# A Helical Minibinder Against a Bacterial Ankyrin Repeat Protein

The surface this binder covers is formed mainly by two helical stretches of a bacterial ankyrin repeat domain-containing protein. Leucine, alanine, phenylalanine and isoleucine side chains make up a nonpolar patch, with glutamates, glutamine and arginine alongside. The binder, 65 residues long, lays two helices against it.

Target sequence: MPNDKSGTEHVPPDIFRAAENNDLEELAFALQSGQRLDHQREPDKMTPVHVAAALGHADFVRVSMEIHPQVAWIRDEMDRRPIEHANARNDQVIAGYLKEAMFQPPENAL

Starting binder sequence: SMTPQEEYDYDLRIFLAISEAFGRRLKKLVKDNPGDKKAITALAEAIVRLMSELGPALLRAARAL

Structure prediction before any mutation:
């Protein structure tokens, strides 16, 4: 492997790892590589926002809702939206970010 | 399937959201750990790396309009 100036750059970015780790830098690099916040992984069909909400990663959820608010409506295999994961944790901060995104007009979506 | 305008708008949203989030991080780090020059420098270097990716992407999307 070439000598890497950063200790983490020899591993390709992964948007789901970013969600698991509340890693906004990895999120940014994953998005630039073409990965998407609305991607539903197998087998649970969770998006990165579902993962972050389930793990209590409020900054990740907030930033994701500023980028792609429509992901707040996507249902995983258990028919849950990200807000159901936040509610299961009793996480009112994350639920608030998701509620705000769910009430945005569709023309603000990408 | 996105139009050029939609691609520009998407890239702009990424740029703004990430820039704001890292601005918040840097502000908090300086407030809570003003003497931790290693941590402040590491975060500044991460911001430079991010802007080196996000800036050109946004400019390319703008040229496609």
């Amino acid at each position: 492997m070439p000598n890497d100036k950063s200790g983490t750059e020899h591993v390709p970015p992964d948007i789901f790892r970013a969600a698991e780790n509340n890693d906004l830098e990895e999120l940014a690099f994953a998005l630039q590589s073409g990965q998407r916040l609305d991607h539903q992984r197998e087998p649970d069909k969770m998006t990165p926002v579902h993962v972050a909400a389930a793990l209590g990663h409020a900054d990740f959820v907030r930033v994701s809702m500023e980028i792609h608010p429509q992901v707040a409506w996507i249902r995983d295999e258990m028919d849950r939206r990200p807000i159901e994961h936040a509610n299961a944790r009793n996480d009112q901060v994350i639920a608030g970010y998701l509620k705000e995104a769910m009430f945005q007009p569709p023309e603000n979506a990408l | 399937s996105m139009t050029p305008q939609e691609e520009y708008d998407y890239d702009l949203r990424i740029f703004l959201a990430i820039s704001e989030a890292f601005g918040r991080r840097l502000k908090k780090l300086v407030k809570d750990n003003p003497g931790d020059k290693k941590a402040i420098t590491a975060l500044a270097e991460a911001i430079v790396r991010l802007m080196s990716e996000l800036g050109p992407a946004l400019l390319r999307a703008a040229r496609a309009l």

None of these binders has been made or assayed, so every structure and outcome is a computed prediction. Each variant is compared with the parent sequence, meaning the best design up to that point.

## Leu50Lys

Problem: Leu50, on the binder's second helix, rests against the target's Glu25 and Phe29. What happens when lysine takes its place?

Solution: The variant ranks far worse, and the parent sequence stays. No reliable bound arrangement emerges. A long, charged side chain may be hard to accommodate beside Phe29, even with a glutamate nearby.

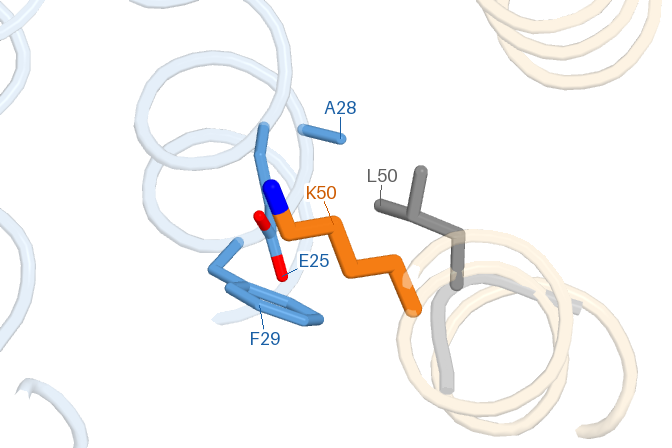
Leu50Lys is overlaid on the parent's pose, with the old side chain gray, the new one orange, and target residues Glu25, Ala28 and Phe29 blue. Dashes in these pictures mark polar contacts in a single prediction; a bond that most other predictions lack is treated as absent in the text.

## Ala17Phe

Problem: On the binder's first helix, Ala17 touches the target's Ile67. How does phenylalanine fare here?

Solution: It brings a large predicted loss, and the binder cannot be placed with confidence. The helix probably lies too close to the target to admit a ring.

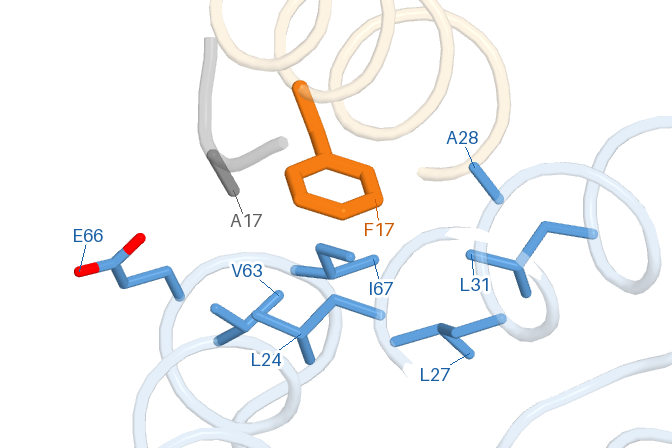
Ala17Phe is shown among target residues including Leu27, Val63 and Ile67.

## Leu54Arg

Problem: The binder's Leu54, on the second helix, lies against the target's Gln32. What does arginine do beside this polar partner?

Solution: It scores far below the parent sequence. Arg54 only grazes target Ala28 and Gln32, and binder Leu50 loses Glu25 and Phe29, although the first helix adds contacts. Leucine may help seat the second helix.

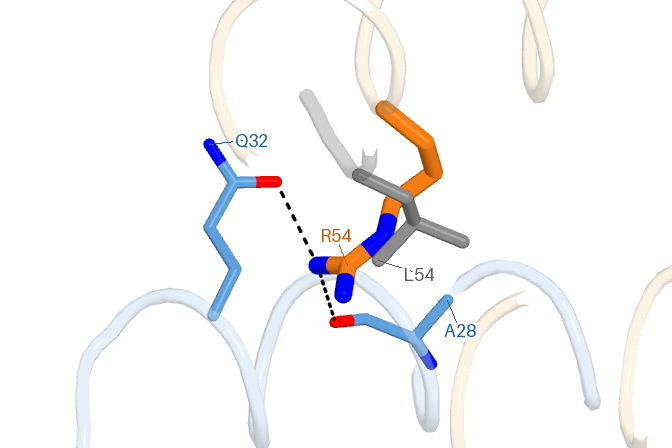
Leu54Arg appears with target Ala28 and Gln32.

## Leu54Ser

Problem: Suppose the same Leu54, next to target Gln32, becomes a small, polar serine. Which way does the ranking move?

Solution: This variant ranks far worse. Ser54 forms a hydrogen bond to Gln32, but among other shifts, binder Leu50 again loses both partners. A hydrogen bond apparently cannot replace leucine's nonpolar bulk.

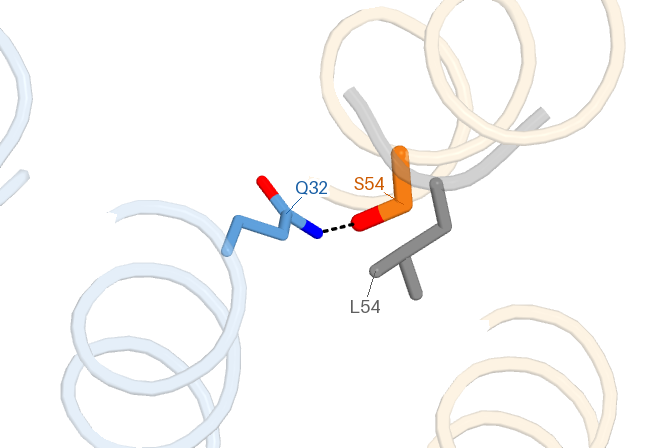
Leu54Ser is drawn beside target Gln32.

## Glu53Val

Problem: Glu53, on the binder's second helix, leans on the target's Phe29. What follows from substituting valine?

Solution: The result is a predicted gain, and Glu53Val joins the parent sequence. Val53 meets both Phe29 and Gln32. Elsewhere, binder Tyr10 and Arg13 leave target Leu110, and Tyr10 reaches Ile67. A nonpolar side chain probably suits the aromatic ring better than a carboxylate, which prefers water.

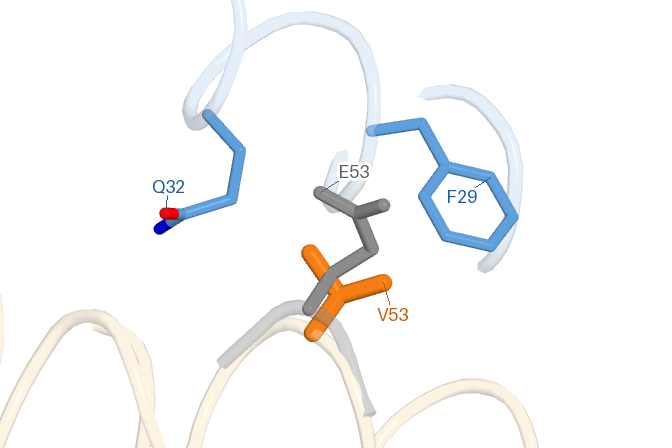
Glu53Val is shown with target Phe29 and Gln32.

## Ala17Leu

Problem: With Val53 in place, the binder's Ala17 still touches target Ile67. How does leucine, nonpolar and more flexible than a ring, compare?

Solution: The variant is expected to be a much weaker binder, and its position on the target is uncertain. Two larger nonpolar residues now give the same outcome, suggesting that space is the limit.

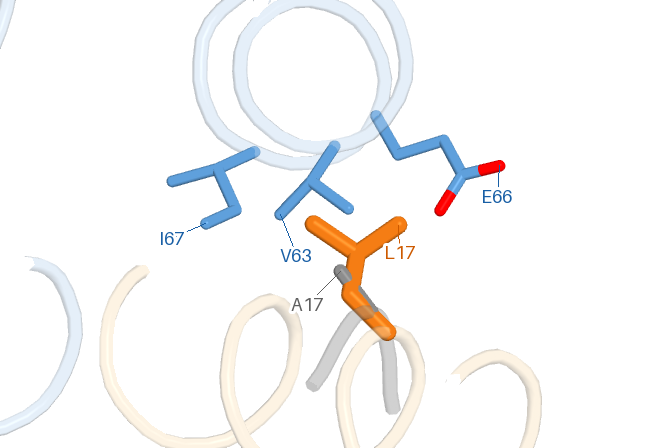
Ala17Leu is overlaid on the parent's pose near target Val63, Glu66 and Ile67.

## Arg25Ile

Problem: Arg25, on the binder's first helix, lies along the target's Leu24. What is the effect of giving that leucine an isoleucine neighbour instead?

Solution: The variant is far inferior by the score and has no dependable docked structure. Arginine may be useful because its long stem can cover Leu24 while its charged tip reaches polar surroundings, which isoleucine cannot do.

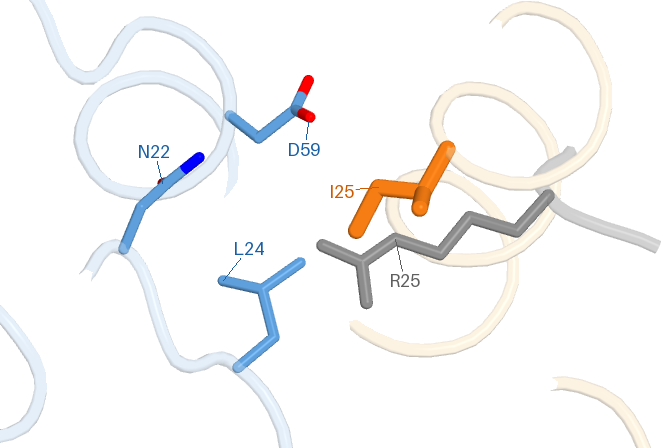
Arg25Ile appears with target Asn22, Leu24 and Asp59.

## Arg13Val

Problem: The binder's Arg13, on the first helix, contacts target Ile67. What if it is shortened to valine?

Solution: The variant scores below the parent sequence. Val13 still touches Ile67, so the contacts do not explain the difference. Valine's shorter reach or lower helix propensity could contribute.

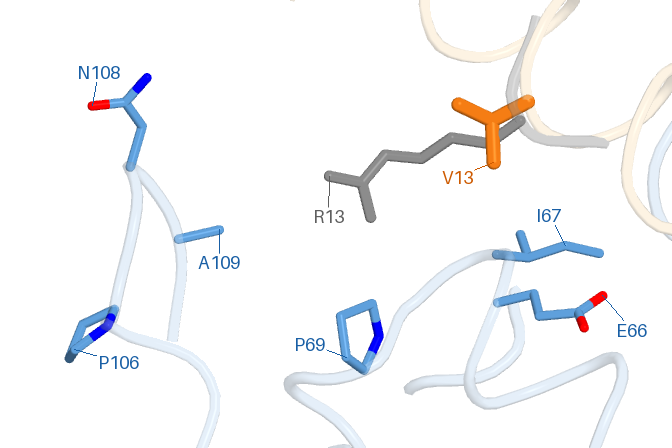
Arg13Val is drawn with target residues including Glu66, Ile67 and Asn108.

## Tyr10Glu

Problem: Tyr10, early in the binder's first helix, now sits against target Ile67. How does glutamate do in its place?

Solution: A large predicted loss follows, with no trustworthy placement of the binder. The likely cost is exchanging an aromatic surface for a negative charge beside a nonpolar residue.

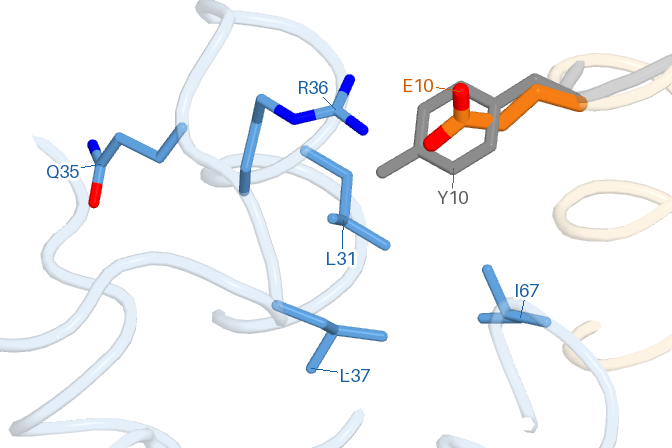
Tyr10Glu is overlaid on the parent's pose near target Leu31, Arg36 and Ile67.

## Phe22Ala

Problem: Phe22, on the binder's first helix, covers target Leu24 and Glu25. What happens when it is trimmed to alanine?

Solution: The ranking is essentially unchanged, and the parent sequence keeps Phe22. Ala22 only brushes Leu24. Binder Met2, Ala17 and Ile18 gain contacts while Arg13, Leu50 and Leu54 lose some, so the changes may offset one another.

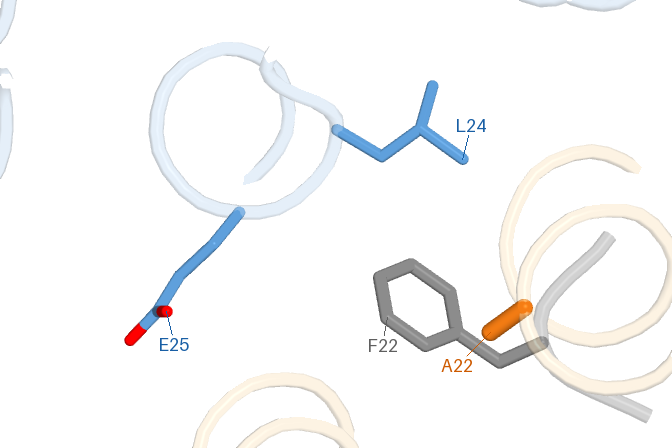
Phe22Ala is shown beside target Leu24 and Glu25.

## Arg13Trp

Problem: Consider again the binder's Arg13, resting on target Ile67. What does the broad ring system of tryptophan bring?

Solution: It ranks far worse, and the modelled complex is too uncertain to interpret. A rigid indole may fit poorly where a flexible arginine can bend along the surface.

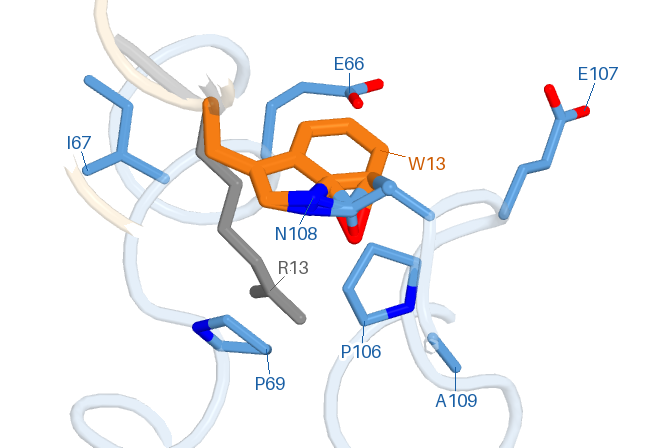
Arg13Trp appears among target residues including Ile67, Pro69 and Asn108.

## Ile14Asn

Problem: Ile14, on the binder's first helix, spans target Leu31 and Ile67. How does asparagine, similar in size but polar, compare?

Solution: This variant is expected to be a far weaker binder, with no convincing bound pose. An amide between two nonpolar residues would probably give up water without finding new hydrogen bond partners.

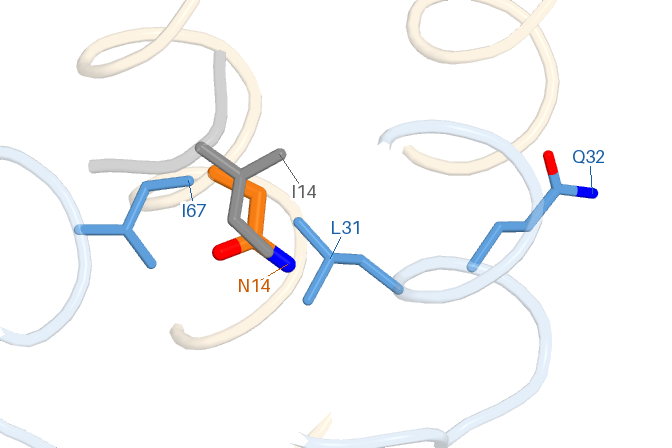
Ile14Asn is drawn with target Leu31, Gln32 and Ile67.

## Asp11Gln

Problem: Asp11, on the binder's first helix, makes no consistent contact with the target. Does changing it to glutamine matter?

Solution: The variant scores above the parent sequence, so Asp11Gln is carried forward with Glu53Val. Gln11 forms a hydrogen bond to target Gln32. The extra methylene probably supplies the reach, and an amide can both donate and accept hydrogen bonds.

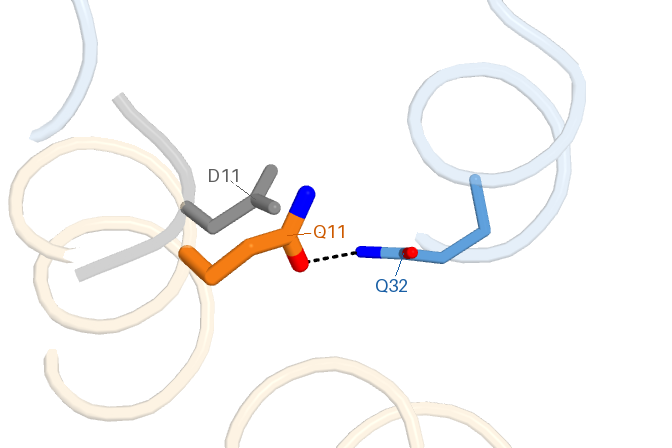
Asp11Gln is shown with target Gln32.

## Arg13Tyr

Problem: In this parent sequence, the binder's Arg13 still meets target Ile67. What comes of tyrosine, a ring with a polar tip?

Solution: The predicted loss is large. Tyr13 lies against target Asn108 instead of Ile67. As with tryptophan, an aromatic side chain seems ill suited to this spot.

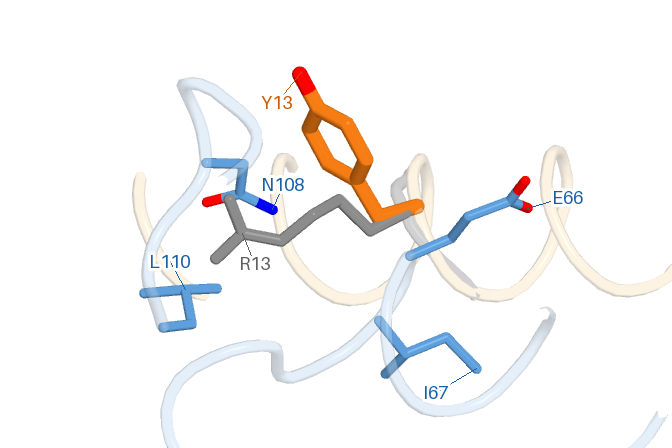
Arg13Tyr appears with target Glu66, Ile67, Asn108 and Leu110.

## Leu50Thr

Problem: The binder's Leu50 now contacts only Glu25 of the target. How does the smaller, hydroxyl-bearing threonine fare?

Solution: It is superior by the score, and Leu50Thr enters the parent sequence. Thr50 only skims target Glu25 and Ala28, but the first helix gains contacts. Binder Ile18 meets Leu27, Arg24 forms a salt bridge with Asp59, and Arg25 hydrogen bonds to the backbone of Asn22. A compact, neutral residue may let the binder settle in a way that long, charged lysine does not.

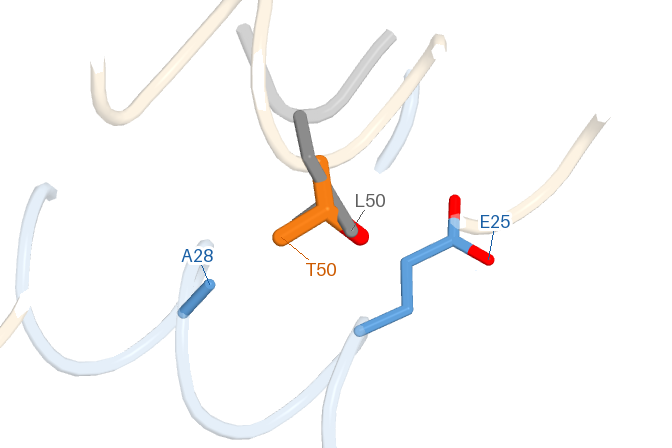
Leu50Thr is drawn beside target Glu25 and Ala28.

## Arg13Glu

Problem: The binder's Arg13 now touches target Ile67 and Leu110. What does reversing its charge with glutamate do?

Solution: The two rank about level, and Arg13 stays. Glu13 lies against target Glu66 instead, despite their like charges. Taken with valine, tryptophan and tyrosine, this suggests that a flexible, unbranched stem matters more here than the sign of the charge.

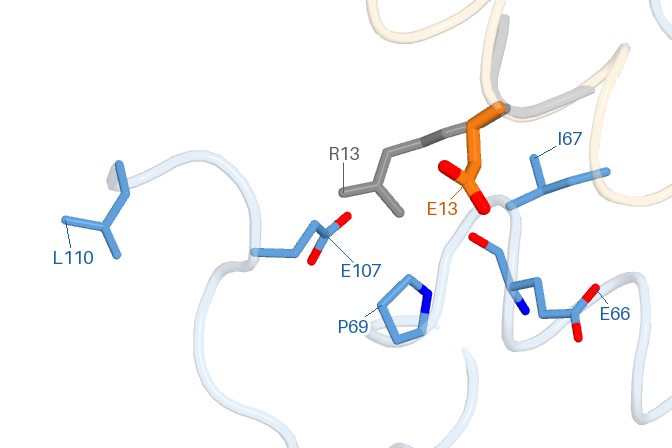
Arg13Glu is shown with target residues including Glu66, Ile67 and Leu110.

## Asp11Gln, Leu50Thr and Glu53Val together

The best design carries these three substitutions. It ranks far better than the starting sequence, and its interface is predicted with confidence.

Final binder sequence: SMTPQEEYDYQLRIFLAISEAFGRRLKKLVKDNPGDKKAITALAEAIVRTMSVLGPALLRAARAL

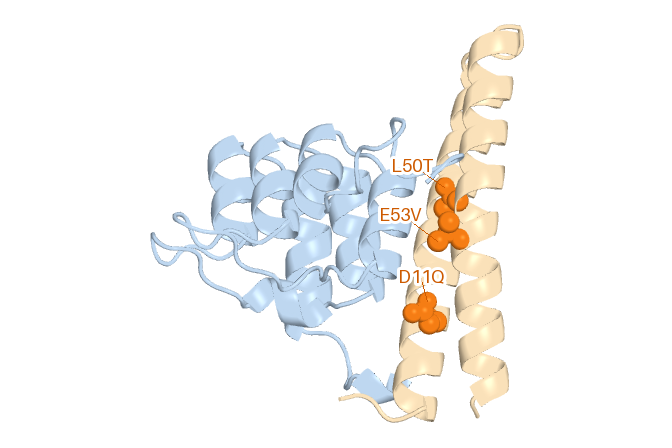
The whole final complex shows the target in pale blue, the binder in pale orange, and the side chains that differ from the start as orange spheres.

## What this target wants from a binder

The predictions favor a close, nonpolar fit along the binder's first helix. Ile14 spans target Leu31 and Ile67, while a small Ala17 fits against Val63, Glu66 and Ile67. Binder Ile18 covers target Leu27 and Ala28, though no variant probes it.

Around that core, they favor polar side chains with reach. Binder Gln11 bonds to target Gln32, and Arg25 lies over Leu24 while engaging Asn22 and Asp59. Binder Arg24 and Arg49, neither of them varied, form modelled salt bridges with target Asp59 and Glu25, respectively. Binder position 13 accepts a flexible residue of either charge, and the ring at 22 appears dispensable.

On the second helix, the predictions favor valine at 53 against target Phe29 and Gln32, leucine at 54 against Ala28 and Gln32, and a compact threonine at 50. They advise against bulk at binder position 17, asparagine at 14, glutamate in place of Tyr10, rings or valine at 13, isoleucine at 25, lysine at 50, and arginine or serine at 54.